User: The target is a NUDIX hydrolase domain-like protein from Lasiosphaeria: MDGIDASMEFRAADAFVMSCGTVTLDLALGKVLIVWNKKYEIFQLPKGRRNIDESMLDAAIRETYEETGHKVTPLCLNIATLATLPRDDKSKEYVSPKNKDVTDGYLSTDYLGGCVYPDPQAETDTLKAVLFFAAKGDSTATPVSGTQEAWEDLHARWMTIEDAASKLRFKGEVDAVRKAVENVRRSGVAFSG

The starting minibinder is: MSRLERRLAAIEKARSASVALFILLDLVDEVPPDVDPVEVARQIIEAMRAAYERQKAKGKPDPEFDRFFEALDRHEGPVPLDELAAIARKVLRQ

Backbone model:
Amino acid sequence: MDGIDASMEFRAADAFVMSCGTVTLDLALGKVLIVWNKKYEIFQLPKGRRNIDESMLDAAIRETYEETGHKVTPLCLNIATLATLPRDDKSKEYVSPKNKDVTDGYLSTDYLGGCVYPDPQAETDTLKAVLFFAAKGDSTATPVSGTQEAWEDLHARWMTIEDAASKLRFKGEVDAVRKAVENVRRSGVAFSG
Amino acid sequence: MSRLERRLAAIEKARSASVALFILLDLVDEVPPDVDPVEVARQIIEAMRAAYERQKAKGKPDPEFDRFFEALDRHEGPVPLDELAAIARKVLRQ
């Protein structure tokens, strides 16, 4: 078995979990929204499984609210991406020269990136993918209580980017935070972090 | 197969120490009331060791397994579930 076949792995939907999460920023105060997972005693980004027929962005926002009590909104950014421009008439007006990022200057709420790893929650050999989206929120807002499932013990924390980078358990989530900040700067959006 | 038996099998089959440690932490909160927690701790350790030895036999060292058993070996006598969970959390934080 050679080439792409050697590296390609098909996982059916009952062995491949799609989760969605956010990198949520308080742009004014330079903070990012993190959760303390008391069960595992680790810091992580808010994330969770998509519901059937739910969009991935909607899942990311919903899971962030459920896990943190914070209502957050998608953050529209000039995201560095390999995705292609939408097919609507508006996107046809933008023509980049060859050798330039054809999406540069197009603001979207598309995903920042993702992580793929074995799912420790599964009883069988299951692969998990997590897509992360940029969002904005207010770190001074009082979170809504009682939004979590009965078995969850998650505690919202707003941190500086430096603190998040040092405290997040997973390097892939640190990378997601750094990518969000990179895209904020790429967008010319005011950000105190 | 009982839920406990399935979770222990999942630890034994885990592809990495991190996966096994997360399953361990889930399992310590799910001990049935009719099962001796000292026996559950022993079974967890046995499953963790089986996974560790299998990975070593394949030449695939895993530093989190090393750290887990290093900490475990410093513990004198039977290891309570709470202490096992504390060890697992410490390894995961590193």

Where do they meet?

Model: Binder helix 2 lies against target Y40, I42, P120 and F170. Around it, helix 1 reaches target E123, helix 4 reaches R169, and helix 5 meets K39 through E41. All structures and binding outcomes here are computed predictions, not measurements.

User: Each step is compared with the reference, the best design so far. What about R to F at position 3, F to Y at 22, R to Y at 89 and R to Q at 93?

Model: The calculation strongly disfavors them and finds no reliable pose. Binder R3 and R93 form salt bridges with target E123 and E41, which neutral replacements cannot, though no single mutation can be blamed.

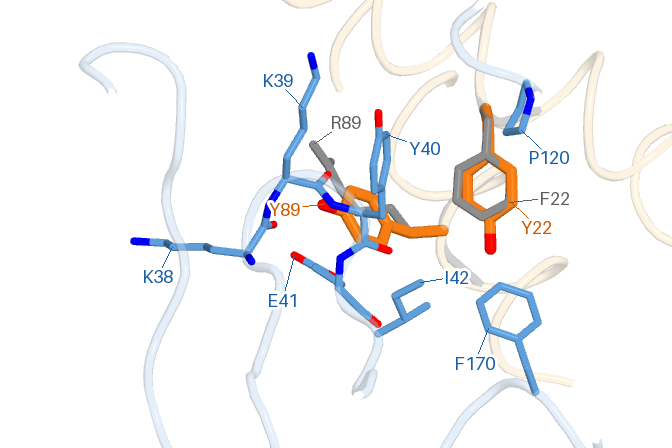
F to Y at position 22 and R to Y at 89, overlaid on the reference pose near target Y40 and E41, with old side chains gray, new ones orange and target residues blue. Throughout, dashed lines are the polar contacts of just the one model drawn; some don't hold up in repeat predictions, and the text doesn't count them.

User: And A to H at position 10, F to L at 22, I to V at 23 and D to G at 26?

Model: This is a far poorer predicted binder, with uncertain placement. Smaller side chains may cover target P120 less well, and glycine cannot reproduce binder D26's bonds to target K39 and Y40.

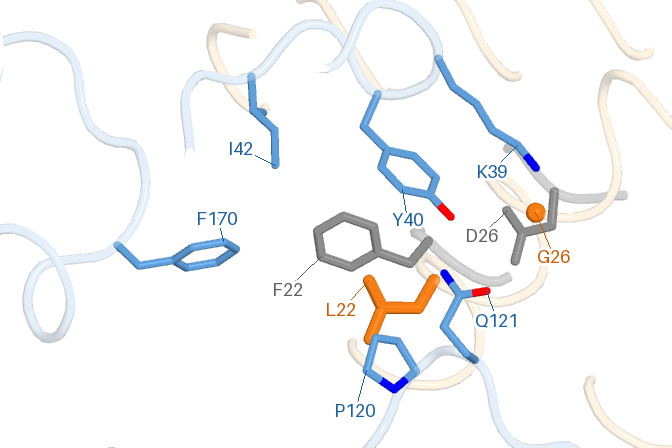
F to L at position 22 and D to G at 26, overlaid on the reference pose near target Y40 and P120.

User: What about S to A at position 18 with F to L at 22?

Model: The modelled interface deteriorates. Binder L22 keeps target Y40 and P120 but loses I42 and F170, while binder A18 only grazes the target. Leucine may lack the necessary reach.

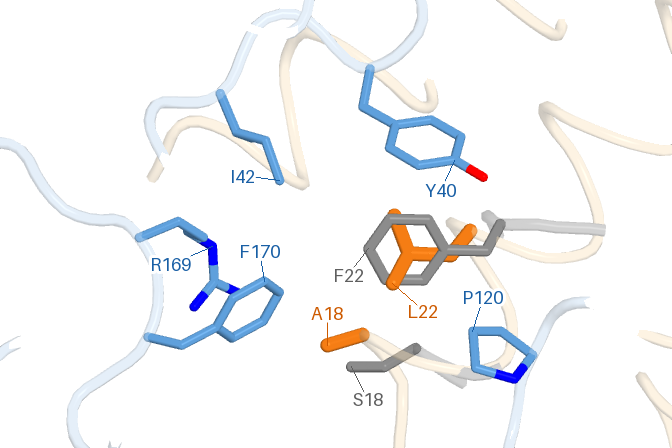
F to L at position 22 and S to A at 18, near target Y40, R169 and F170.

User: How do V to A at position 19 and D to S at 26 fare?

Model: They are heavily disfavored, leaving no dependable pose. Alanine probably offers target P120 less surface, and serine gives up the salt bridge to target K39.

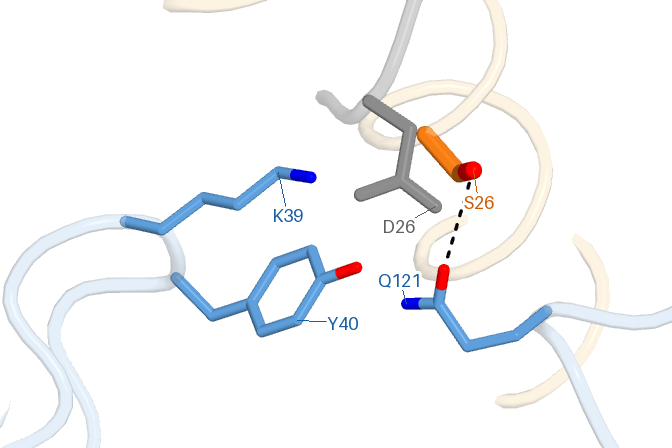
D to S at position 26, near target K39 and Y40.

User: And F to M at position 22 with I to R at 23?

Model: The modelled interface improves, making this the reference. Binder M22 loses target I42 but holds Y40, P120 and, unlike leucine, F170. Binder R23 trades packing on target P120 for hydrogen bonds to the backbone of D119, P120 and A122. Arginine suits a loop's exposed carbonyls, although either mutation could supply the gain.

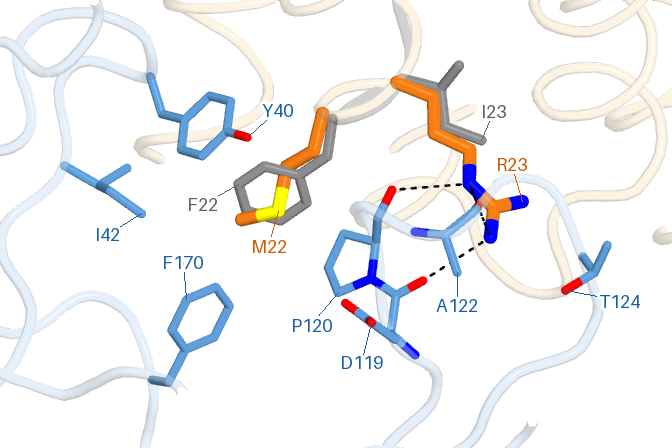
F to M at position 22 and I to R at 23, near target Y40, D119, P120 and A122.

User: What follows from R to D at position 89 and R to K at 93?

Model: Predicted binding is much poorer, and the pose is unresolved. Binder R89 hydrogen-bonds to the target's K39 backbone and rests against E41, which aspartate might repel.

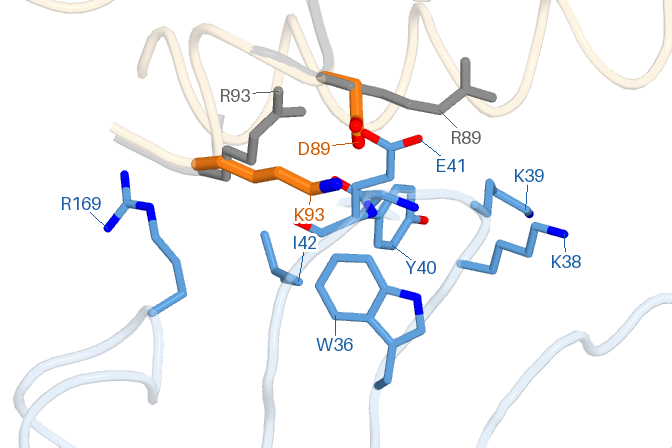
R to D at position 89 and R to K at 93, overlaid on the reference pose near target K39 and E41.

User: What about V to L at position 19 and D to N at 26?

Model: The calculation favors the pair, and both join the reference. Binder L19 sits against target P118 and P120, which valine only brushes. Binder N26 replaces the salt bridge to target K39 with a hydrogen bond, keeps the bond to Y40 and adds another to the P120 backbone. Its amide can donate to a carbonyl, as aspartate cannot, which may help. Meanwhile, binder R23 loses its bonds to target P120 and A122.

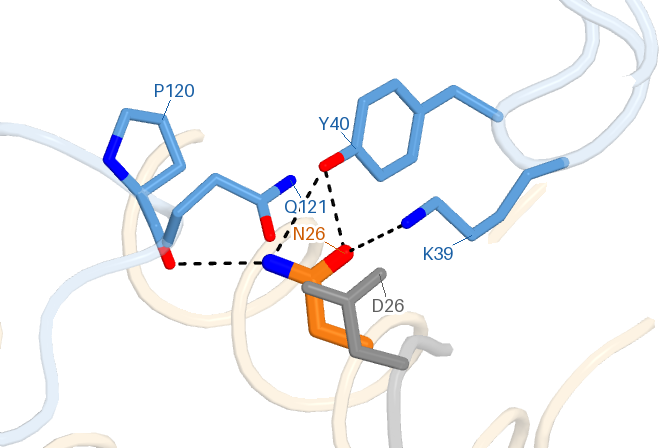
D to N at position 26, near target K39, Y40 and P120.

User: And R to Q at position 7, R to L at 23, N to D at 26 and R to T at 93?

Model: The modelled interface deteriorates sharply, with no trustworthy placement. Likely costs include the salt bridges to target E123 and E41 and the backbone bonds to target D119 and P120.

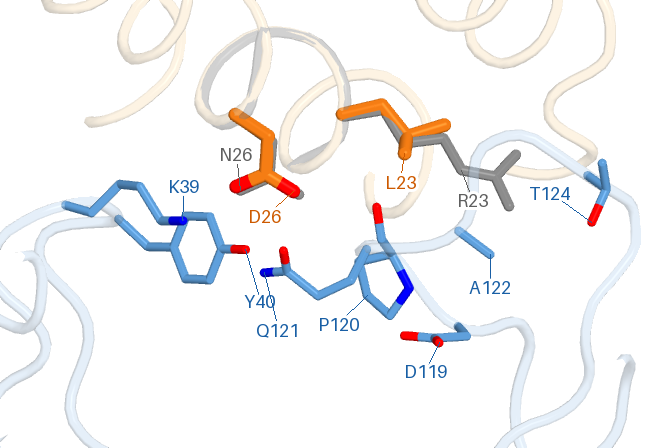
N to D at position 26 and R to L at 23, overlaid on the reference pose near target Y40, D119 and P120.

User: How about R to K at position 3 and R to P at 93?

Model: That gives a poorer predicted binder. Binder K3 and P93 still touch target E123 and E41, respectively, but neither forms a salt bridge. A new bridge from binder D29 to target K39 apparently fails to compensate.

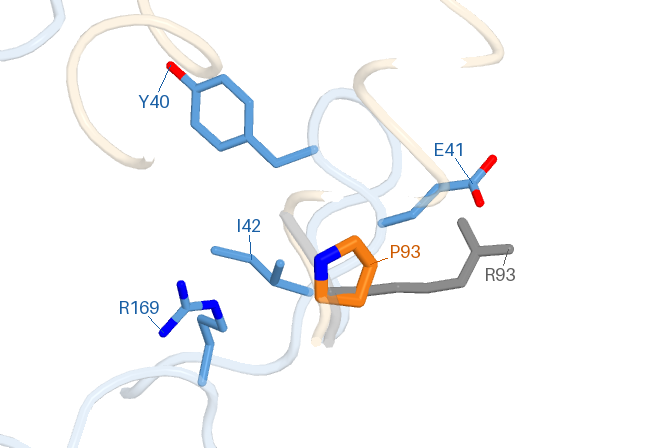
R to P at position 93, near target E41.

User: What of R to Y at position 7, E to V at 64, R to K at 89 and L to K at 92?

Model: The calculation strongly disfavors them and cannot settle on a pose. Binder R7 and E64 pair with target E123 and R169, and binder L92 lies against target Y40 and I42. Removing those pairs while adding charge at a hydrophobic contact plausibly hurts.

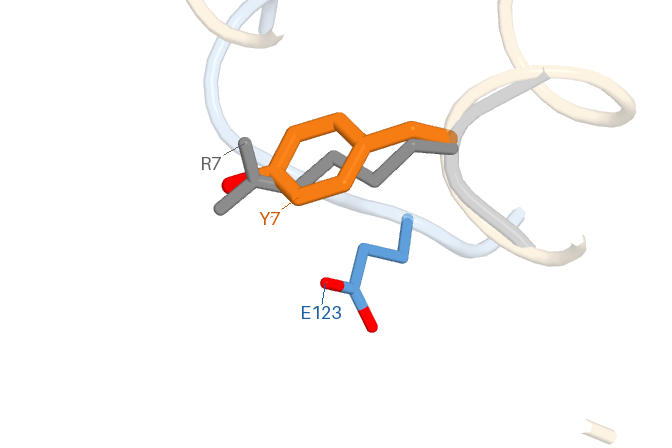
R to Y at position 7, overlaid on the reference pose near target E123.

User: And R to N at position 15, L to A at 19, N to D at 26 and R to S at 93?

Model: This is a much poorer predicted binder, without a reliable pose. Binder R15 has no stable contact to lose, so suspicion falls on the other positions, which engage target P118, P120, Y40 and E41.

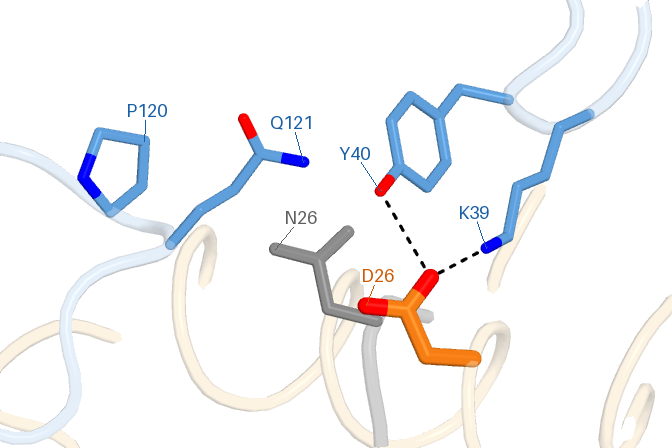
N to D at position 26, near target K39, Y40 and P120.

User: What about L to F at position 19 with R to K at 93?

Model: The modelled interface deteriorates greatly, and placement is uncertain. Phenylalanine may crowd target P118 and P120, or lysine may pair less well with target E41. This step cannot separate the two.

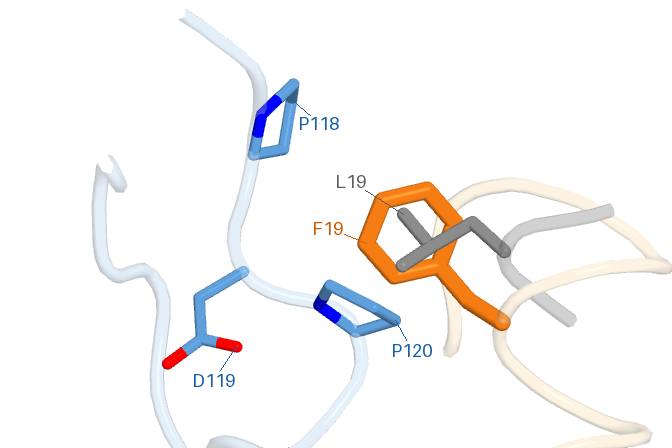
L to F at position 19, near target P118 and P120.

User: And A to S at position 14, S to T at 18, V to I at 28 and E to D at 70?

Model: This is a better predicted binder and becomes the reference. Where binder S18 only grazes target R169, T18 hydrogen-bonds to it and leans on F170, fitting threonine's hydroxyl and methyl groups. The other mutated positions make no lasting target contact, so T18 is the likeliest contributor, though it is not tested alone. Binder R23 also loses its bond to target D119.

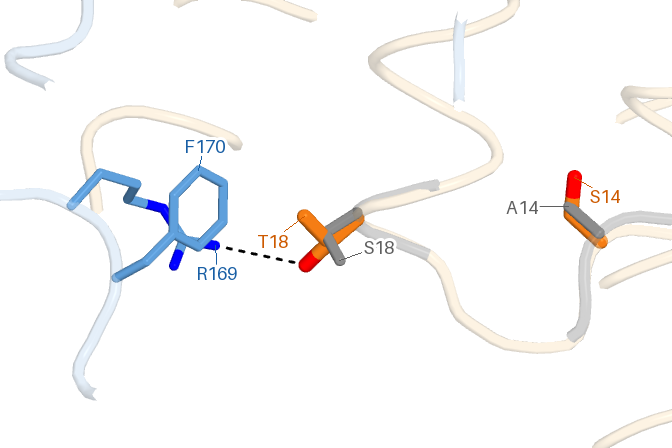
S to T at position 18 and A to S at 14, with target R169 and F170.

User: How do L to K at position 19, E to K at 64, R to E at 89 and L to Y at 92 fare?

Model: They are heavily disfavored by the calculation, and no credible pose emerges. Binder K64 and E89 would face like charges at target R169 and E41, and binder K19 would bring charge against the target's prolines.

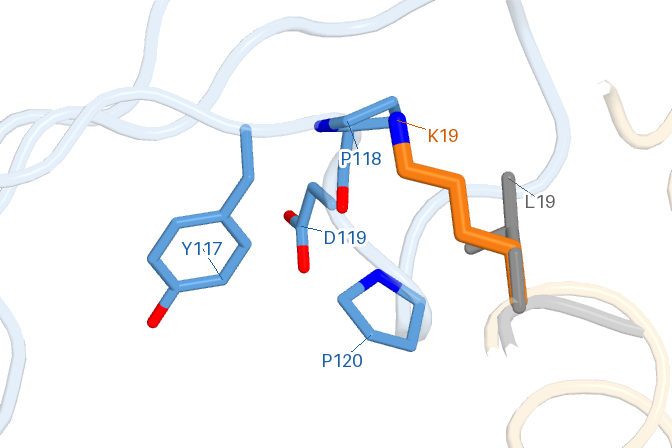
L to K at position 19, overlaid on the reference pose near target P118 and P120.

User: And V to G at position 35 with E to D at 53?

Model: Predicted binding is essentially unchanged, so the reference stays. Neither position steadily touches the target, before or after.

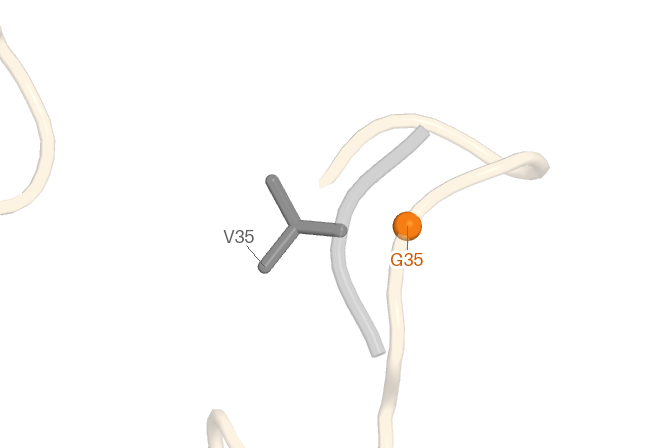
V to G at position 35, with no target residue close enough to draw.

User: Which design is best overall, and what does this target want?

Model: The best combines steps 5, 7 and 13. It has a confidently modelled interface and is a far better predicted binder than the start: MSRLERRLAAIEKSRSATLALMRLLNLIDEVPPDVDPVEVARQIIEAMRAAYERQKAKGKPDPEFDRFFDALDRHEGPVPLDELAAIARKVLRQ

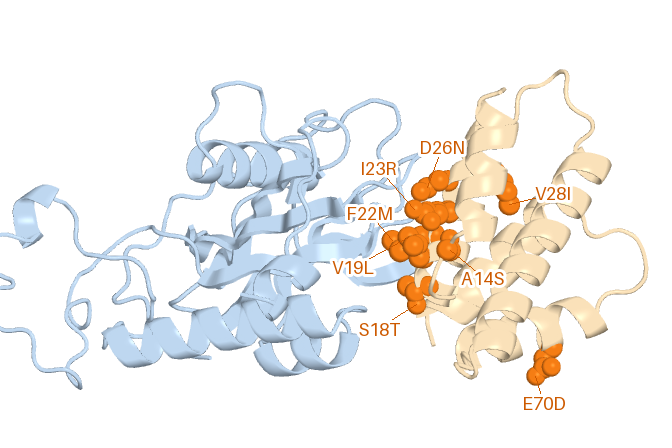
The final complex, with the target pale blue, the binder pale orange and side chains that differ from the start as orange spheres.

The predictions favor a hydrophobic center, with binder L19, M22, L25 and L92 covering target P118, P120, Y40 and F170. Beside it, they favor side chains that both pack and hydrogen-bond: binder T18 at target R169 and F170, and binder N26 at target K39, Y40 and P120. Binder R23 ends up simply resting on target P120.

At the rim, they favor complementary charges: binder R3, R6 and R7 at target E123, binder R89 and R93 near target E41, and binder E64 at target R169.

Combinations that remove or reverse those charges are disfavored, as are those with lysine replacing the rim arginines, leucine or tyrosine at binder position 22, or a tiny, aromatic or charged residue at 19. Because every step combines mutations, each single-position preference remains an inference.